# Antibody changes around an arginine on the RelE toxin

An arginine on a loop of RelE sits within reach of two aspartates, a tyrosine and a lysine of the antibody examined here. The target is the addiction module toxin RelE from Sphingomonadaceae, and the binder is an Fv made of VH and VL. All structures and binding effects below are predictions, not measurements, and may be mistaken.

Target: MENGHTIAETQAYIKQAERIGLTAAERAAIKLYLSQHPDTGDLVQGSGGVRKVRFARRGTGKSGGVRVFTFYWRVDEPLYLLAVISKTKQANLSNEQINMLASITKEIKNG

Starting Fv: VH: QVQLVQSGAEVKKPGASVKVSCKASGYIFTKYSMNWMRQAPGQGLEWMGWIGRNPILLKYADKFQGRVTFTLDTSISTAYMELSRLRSDDTAVYYCARIDKETNALAYWGQGTLVTVSS VL: DVVMTQSPLSLPVTLGQPASISCRSSQSLVYWDGDILLHWYLQKPGQSPQLLIYKVSNRASGVPDRFSGSGSGTDFTLKISRVEAEDVGVYYCMQTGKAPITFGQGTKLEIK

A model of the two together, with the target as the first chain:
């Protein structure tokens, strides 16, 4: 049965996924995996609890993957998909981007 | 002051369904999830799942998947739990409860609803 | 699922004596933000469960200071320094760090 954790995609995530050209099937696969493993990934220092999770893309070779930035605070909250970047376009988040993530996570915690 | 008031006791036959209500007051109903637990006579507590509106949440414990349905009526701040295809081992007290954001614990509980399933 | 195991399951105690209840989790309950989301409840006869201790060692509002909690990682203890008649009931540990939310089996405290 499909009893995974609830996923909430932000508008920023949706627009970024579209800009990268993630297909509907790729987006569904990312959501399915994360719904079953909501606490996976590496913590991003300074972000207030955001994790980075890597996904390969079919048909683009190994260099064509993406990094998905997630936030999972408490069990009775959704897993938020906050951002996604292409591996080939951006190696790491800037300090400004990390500060933005920290602001978003603080807002989510406060409701 | 947060209060959760549940519907009254029910007696059901095997194969029937039961719908338990939980009316909330003292907080913004749509900002918190509602949890459902049950406790068979002389037994421990068992989590059945949760439902929420903002954020939208729904999860059923694996044991109850396919037989339980949670719903909300936000206009009257009321949560519902419906359990179908009842068996005698579904005889239990059913509780609604809410997590408190400061403690992260189930701090507010309804008074419980006894559901008795007998032939 | 995180399995919560309590010991003992039955605890007869003489009034005024200390009591201790153990709870072990099958996985670490240490959360990424440093919180340990392990809580203790008392269910008095005929009543709903009431929160006693949250996040291992914090007393809930109105809970007497004879109740204390301690523990780390996977091993947790609830202590009552001096048992009173009103302490009769079933004690549960419970975790909210991982879904599904899970409870210990309960420890029934009785006055002997």

Numbering runs sequentially along each chain, not by an antibody scheme. Binder residues carry VH or VL, and unprefixed residues belong to RelE.

That arginine is R74, which starts in salt bridges with VL D33 and VL D35. CDR-L1 covers neighboring W73, while CDR-H2 lies along V75 to P78. Each mutant is built on the incumbent, the best design so far, and compared with it. Changes carry forward only when a mutant becomes the incumbent.

## VH N104R

VH N104R is a predicted loss. The CDR-H3 asparagine rests against R74 and hydrogen bonds to it. The mutant cannot be placed reliably, so repulsion between the arginines is only a plausible explanation.

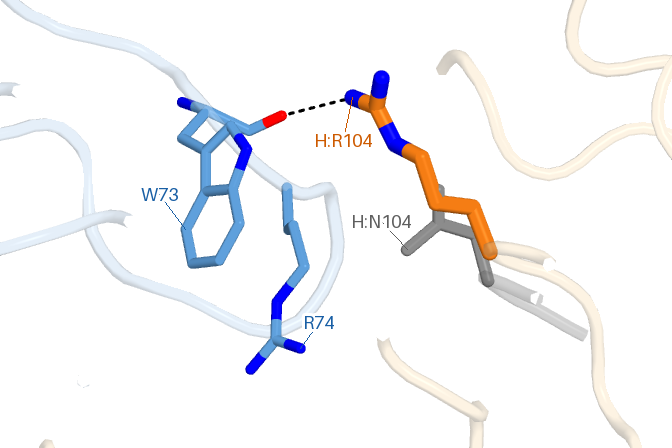
VH N104R beside W73 and R74, with the old side chain gray, the new one orange and target residues blue. Throughout, dashed lines are the polar contacts of just the one model drawn; the discussion ignores those that don't recur across predictions.

## VL W32N

VL W32N is predicted to be tolerated, without a gain. The CDR-L1 tryptophan touches G48, G49, F71, W73 and K109 and hydrogen bonds to the Y72 backbone. Asparagine reaches only L43 and G49, while VL Y31 trades packing on R74 for Y72. The large ring appears dispensable.

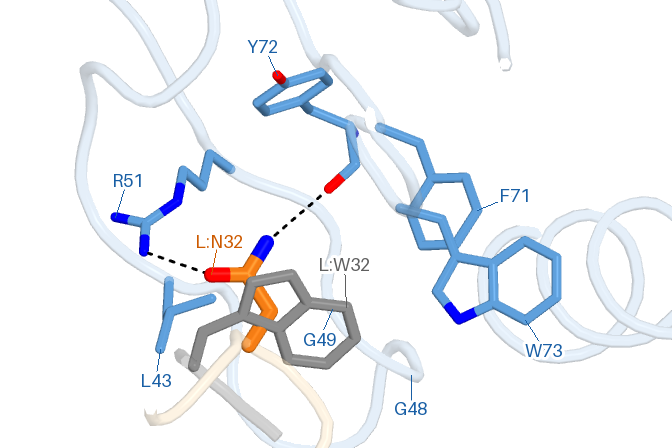
VL W32N near L43, G49, F71 and W73.

## VH L57F

VH L57F outperforms the start in silico and becomes the incumbent. In CDR-H2, leucine lies against T6, D76, E77 and P78, whereas phenylalanine covers T6, A8 and P78, a patch that may suit a flat ring.

The pose also shifts. VH S33 and VH K31 gain hydrogen bonds to the backbones of D76 and N110, respectively, while VH N104 loses its bond to R74.

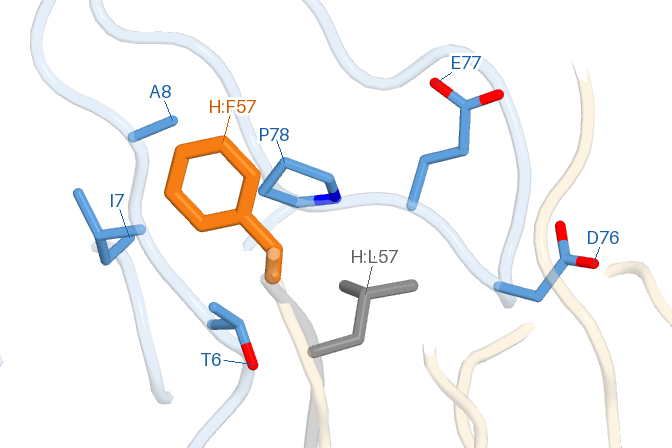
VH L57F with T6, A8 and D76 to P78.

## VL W32Y

VL W32Y brings a predicted gain and is kept. Tyrosine retains the tryptophan's contact with G49 and W73, gives up G48, and hydrogen bonds to K109 instead of just leaning on it. VH I99 also meets R74. A smaller, polar side chain may fit this pose better.

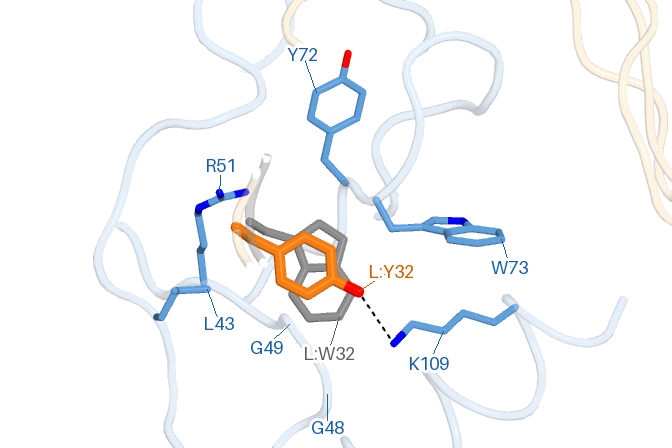
VL W32Y among G49, W73 and K109.

## VH K101T + VH N104Y

VH K101T + VH N104Y is predicted to be severely damaging. Both original CDR-H3 residues only graze R74. The threonine stays peripheral and the tyrosine settles against W73, while VH R53 loses its contact with E77 and its bond to the I108 backbone. That indirect disruption may be the cost, though neither change is isolated.

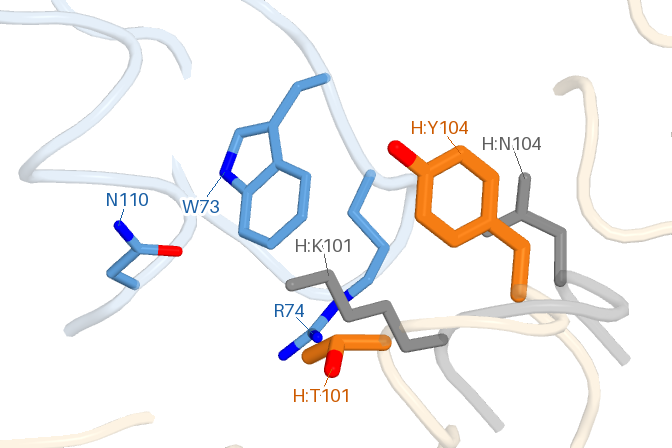
VH K101T + VH N104Y near W73, R74 and N110.

## VH K31A + VH Y32F

VH K31A + VH Y32F comes out about level in silico. In CDR-H1, alanine gives up the lysine's bond to the N110 backbone, and either ring merely brushes R74. That bond seems to contribute little.

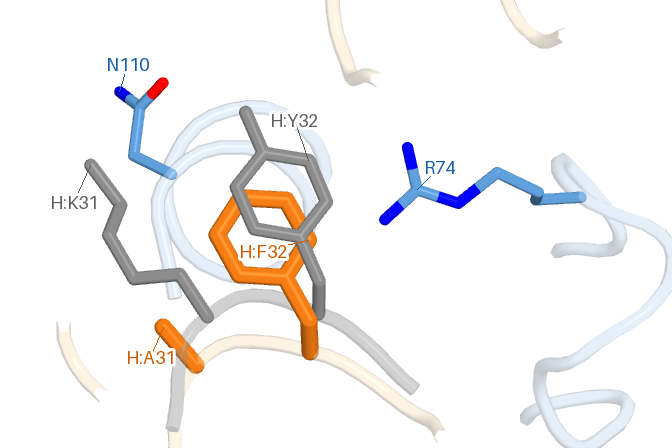
VH K31A + VH Y32F with R74 and N110.

## VH S33D + VL G97L

A large predicted loss follows VH S33D + VL G97L. Beforehand, the serine hydrogen bonds to the D76 backbone, and the CDR-L3 glycine hardly reaches V75. No dependable pose emerges for the mutant, but an aspartate beside D76 could well be repelled.

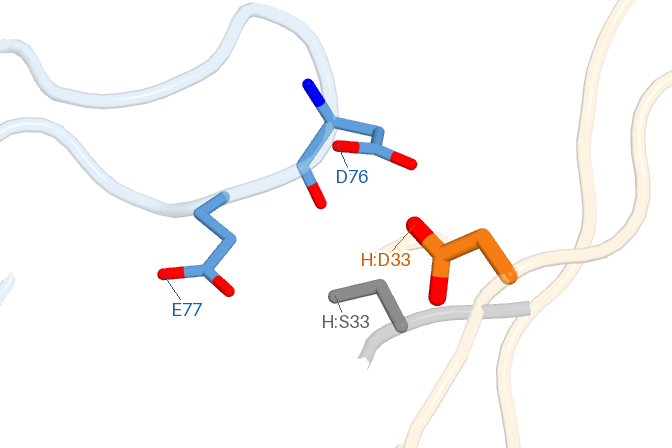
VH S33D beside D76 and E77.

## VH K31V + VL A99V

VH K31V + VL A99V underperforms badly in silico, and its pose is uncertain. In the incumbent, VH K31 bonds to the N110 backbone, while VL A99 sits against V75 and bonds to Y72 through its own backbone. Since an earlier mutant tolerates losing the lysine, crowding by the branched valine in CDR-L3 is the likelier cause, though unproven.

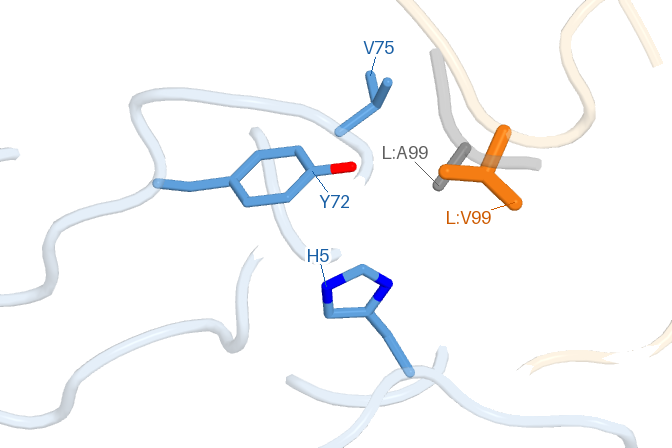
VL A99V near H5, Y72 and V75.

## VL Y32T

VL Y32T is predicted to be roughly neutral, so tyrosine stays. Threonine loses the G49 and W73 packing and the K109 bond, and only skims L43, R51 and Y72. The contacts do not explain why this costs so little, but the result argues against the K109 bond being essential.

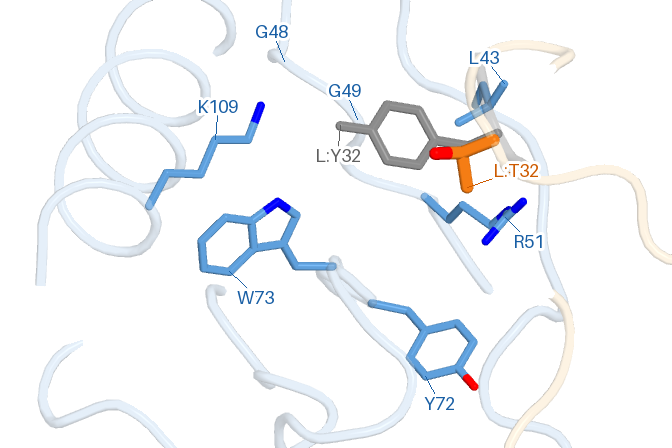
VL Y32T with L43, R51, Y72 and K109.

## VL G97L

On its own, VL G97L is predicted to be advantageous and joins the incumbent. Where glycine has only slight contact with V75, the leucine's backbone hydrogen bonds to Y72, and VL A99 loses its own bond there. Leucine may favor a different loop shape by restricting the backbone. This result also points to VH S33D as the trouble in the earlier pair.

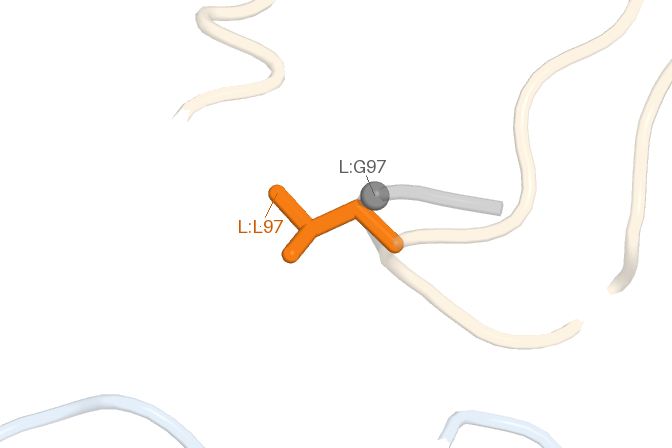
A close-up of VL G97L.

## VL T96S

VL T96S makes no appreciable predicted difference. Threonine and serine both sit at the fringe of V75, so the methyl group at this CDR-L3 position probably does little.

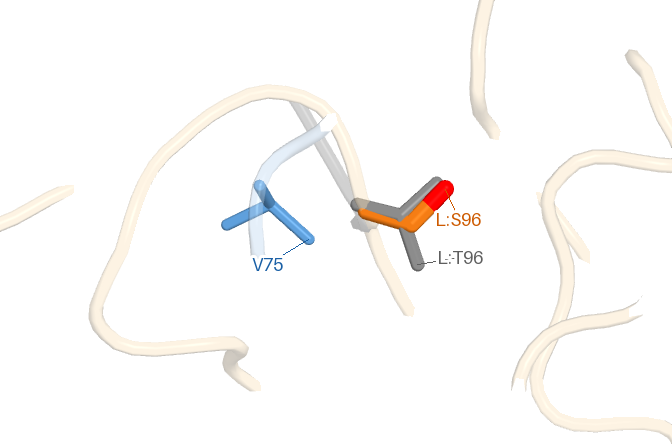
VL T96S near V75.

## VH L58G

In silico, VH L58G roughly ties with the incumbent. This CDR-H2 position bonds to T6 through its backbone, which glycine can do too. Neighboring VH K59 loses a hydrogen bond to N3 at no evident cost.

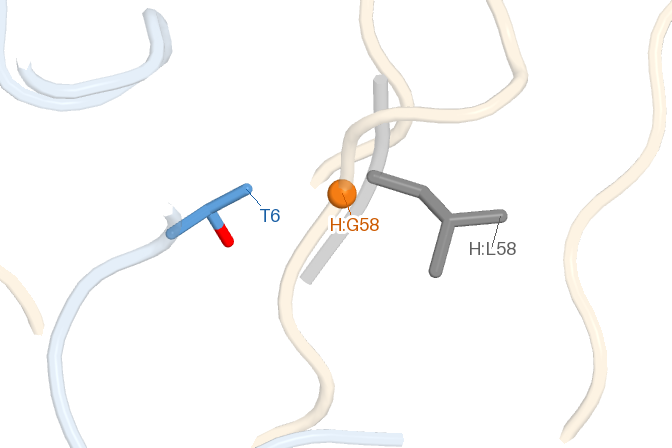
VH L58G beside T6.

## VH R53L

VH R53L produces a large predicted loss. The CDR-H2 arginine forms a salt bridge with E77 and a hydrogen bond to the I108 backbone. Leucine, short and uncharged, can supply neither and finds no lasting contact. VH W50 also loses its bond to the V75 backbone and its packing on T6 and E77, which may compound the damage.

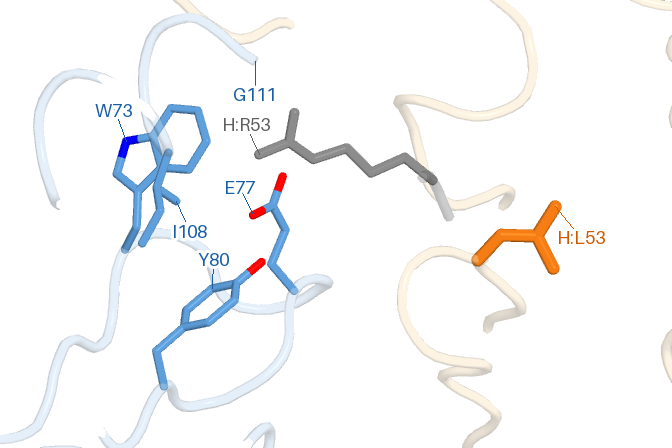
VH R53L with E77, Y80 and I108.

## VH W50H

VH W50H is predicted to be highly damaging. This CDR-H2 tryptophan spans T6, D76, E77 and P78 and hydrogen bonds to the V75 backbone. Histidine retains only D76, and VH F57 slips off A8. The smaller ring apparently cannot bridge the same surface.

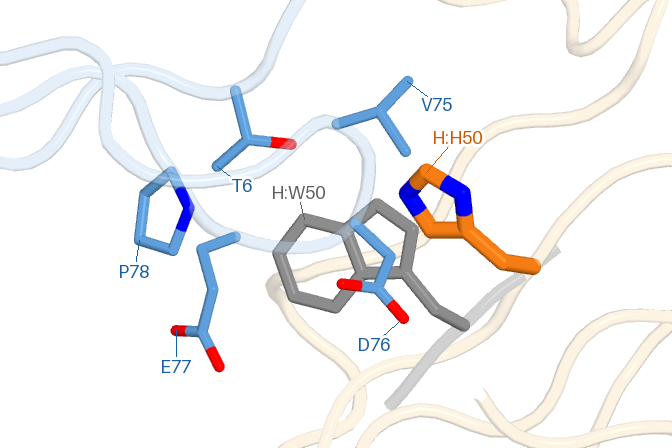
VH W50H with T6 and V75 to P78.

## VH Y32F

Taken alone, VH Y32F is predicted to be tolerated but no better. Both rings have marginal contact with R74, suggesting that the hydroxyl has little to do at the interface.

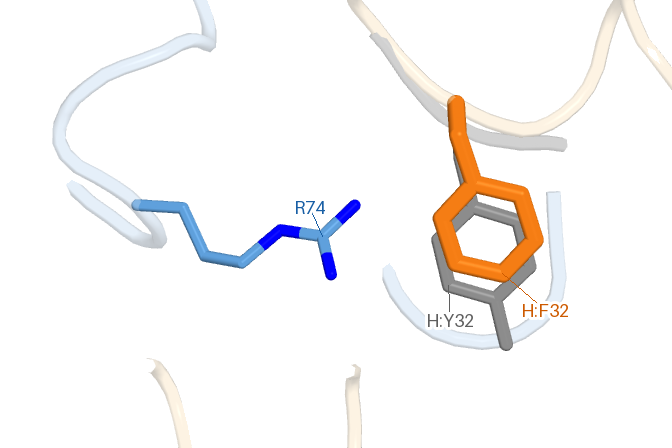
VH Y32F near R74.

## VH L58K + VH K101R

VH L58K + VH K101R outperforms the incumbent in silico and replaces it. VH K58 preserves the backbone bond to T6. Where VH K101 only grazes the target, arginine lies against W73 and R74, bonds to the K109 backbone, and uses its own backbone to bond to R74.

These contacts seem to outweigh the nearby positive charge of R74. They make VH K101R the likelier contributor, but neither change is tested alone.

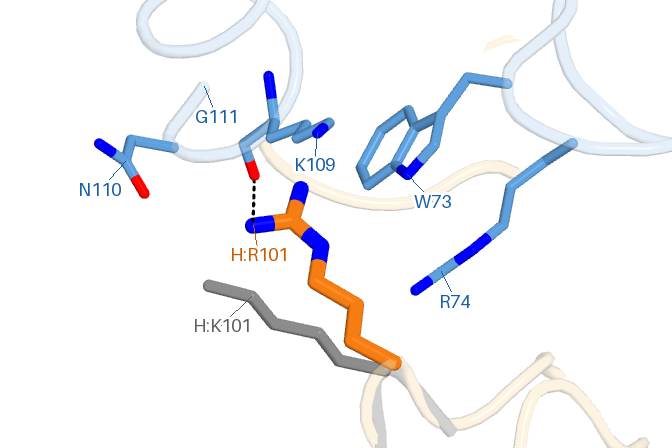
VH K101R among W73, R74 and K109.

## VH F57M + VL K98M

VH F57M + VL K98M gives a predicted loss. VH M57 touches T6, A8 and P78 just as the ring does, while VL M98 exchanges a salt bridge with D39 for packing on P38, D39 and Y72. The missing charge pair, the more flexible side chain in CDR-H2, or both could be responsible.

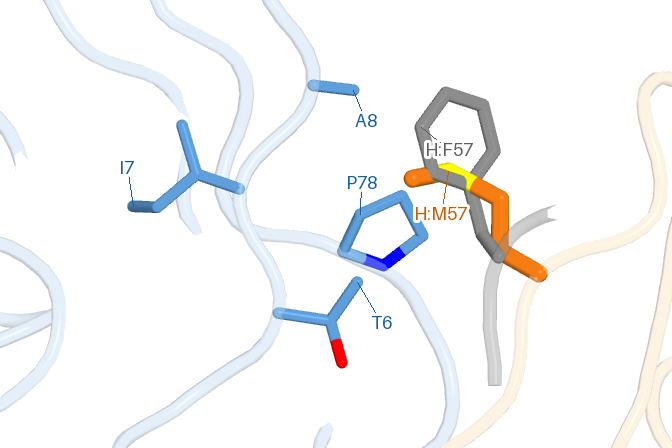
VH F57M with T6, A8 and P78.

## The resulting Fv

The best design carries VH L57F + VH L58K + VH K101R + VL W32Y + VL G97L. It far outperforms the start in silico, and its interface is modelled with confidence.

Final Fv: VH: QVQLVQSGAEVKKPGASVKVSCKASGYIFTKYSMNWMRQAPGQGLEWMGWIGRNPIFKKYADKFQGRVTFTLDTSISTAYMELSRLRSDDTAVYYCARIDRETNALAYWGQGTLVTVSS VL: DVVMTQSPLSLPVTLGQPASISCRSSQSLVYYDGDILLHWYLQKPGQSPQLLIYKVSNRASGVPDRFSGSGSGTDFTLKISRVEAEDVGVYYCMQTLKAPITFGQGTKLEIK

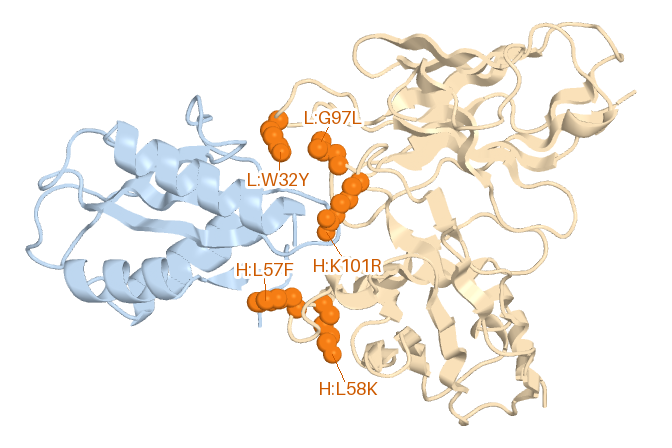
The whole final complex, with RelE pale blue, the Fv pale orange and side chains that differ from the start as orange spheres.

## What RelE wants from a binder

The predictions favor a binder that holds the Y72 to P78 loop with both chains. The clearest needs lie in CDR-H2: a broad tryptophan at VH 50, an arginine at VH 53 for E77, and phenylalanine over leucine at VH 57 for the T6, A8 and P78 patch.

On the VL side, leucine is preferred to glycine at position 97. Tyrosine suits VL 32, though threonine does about as well. Paired changes give more tentative support to arginine at VH 101 and to a lysine at VL 98 facing D39. VH 32, VH 58 and VL 96 accept the substitutions tried.

Above all, the predictions argue against shrinking VH W50 or removing the charge of VH R53. An acid at VH 33 next to D76, an arginine at VH 104 next to R74 and, less certainly, extra bulk at VH 104 or VL 99 are also best avoided.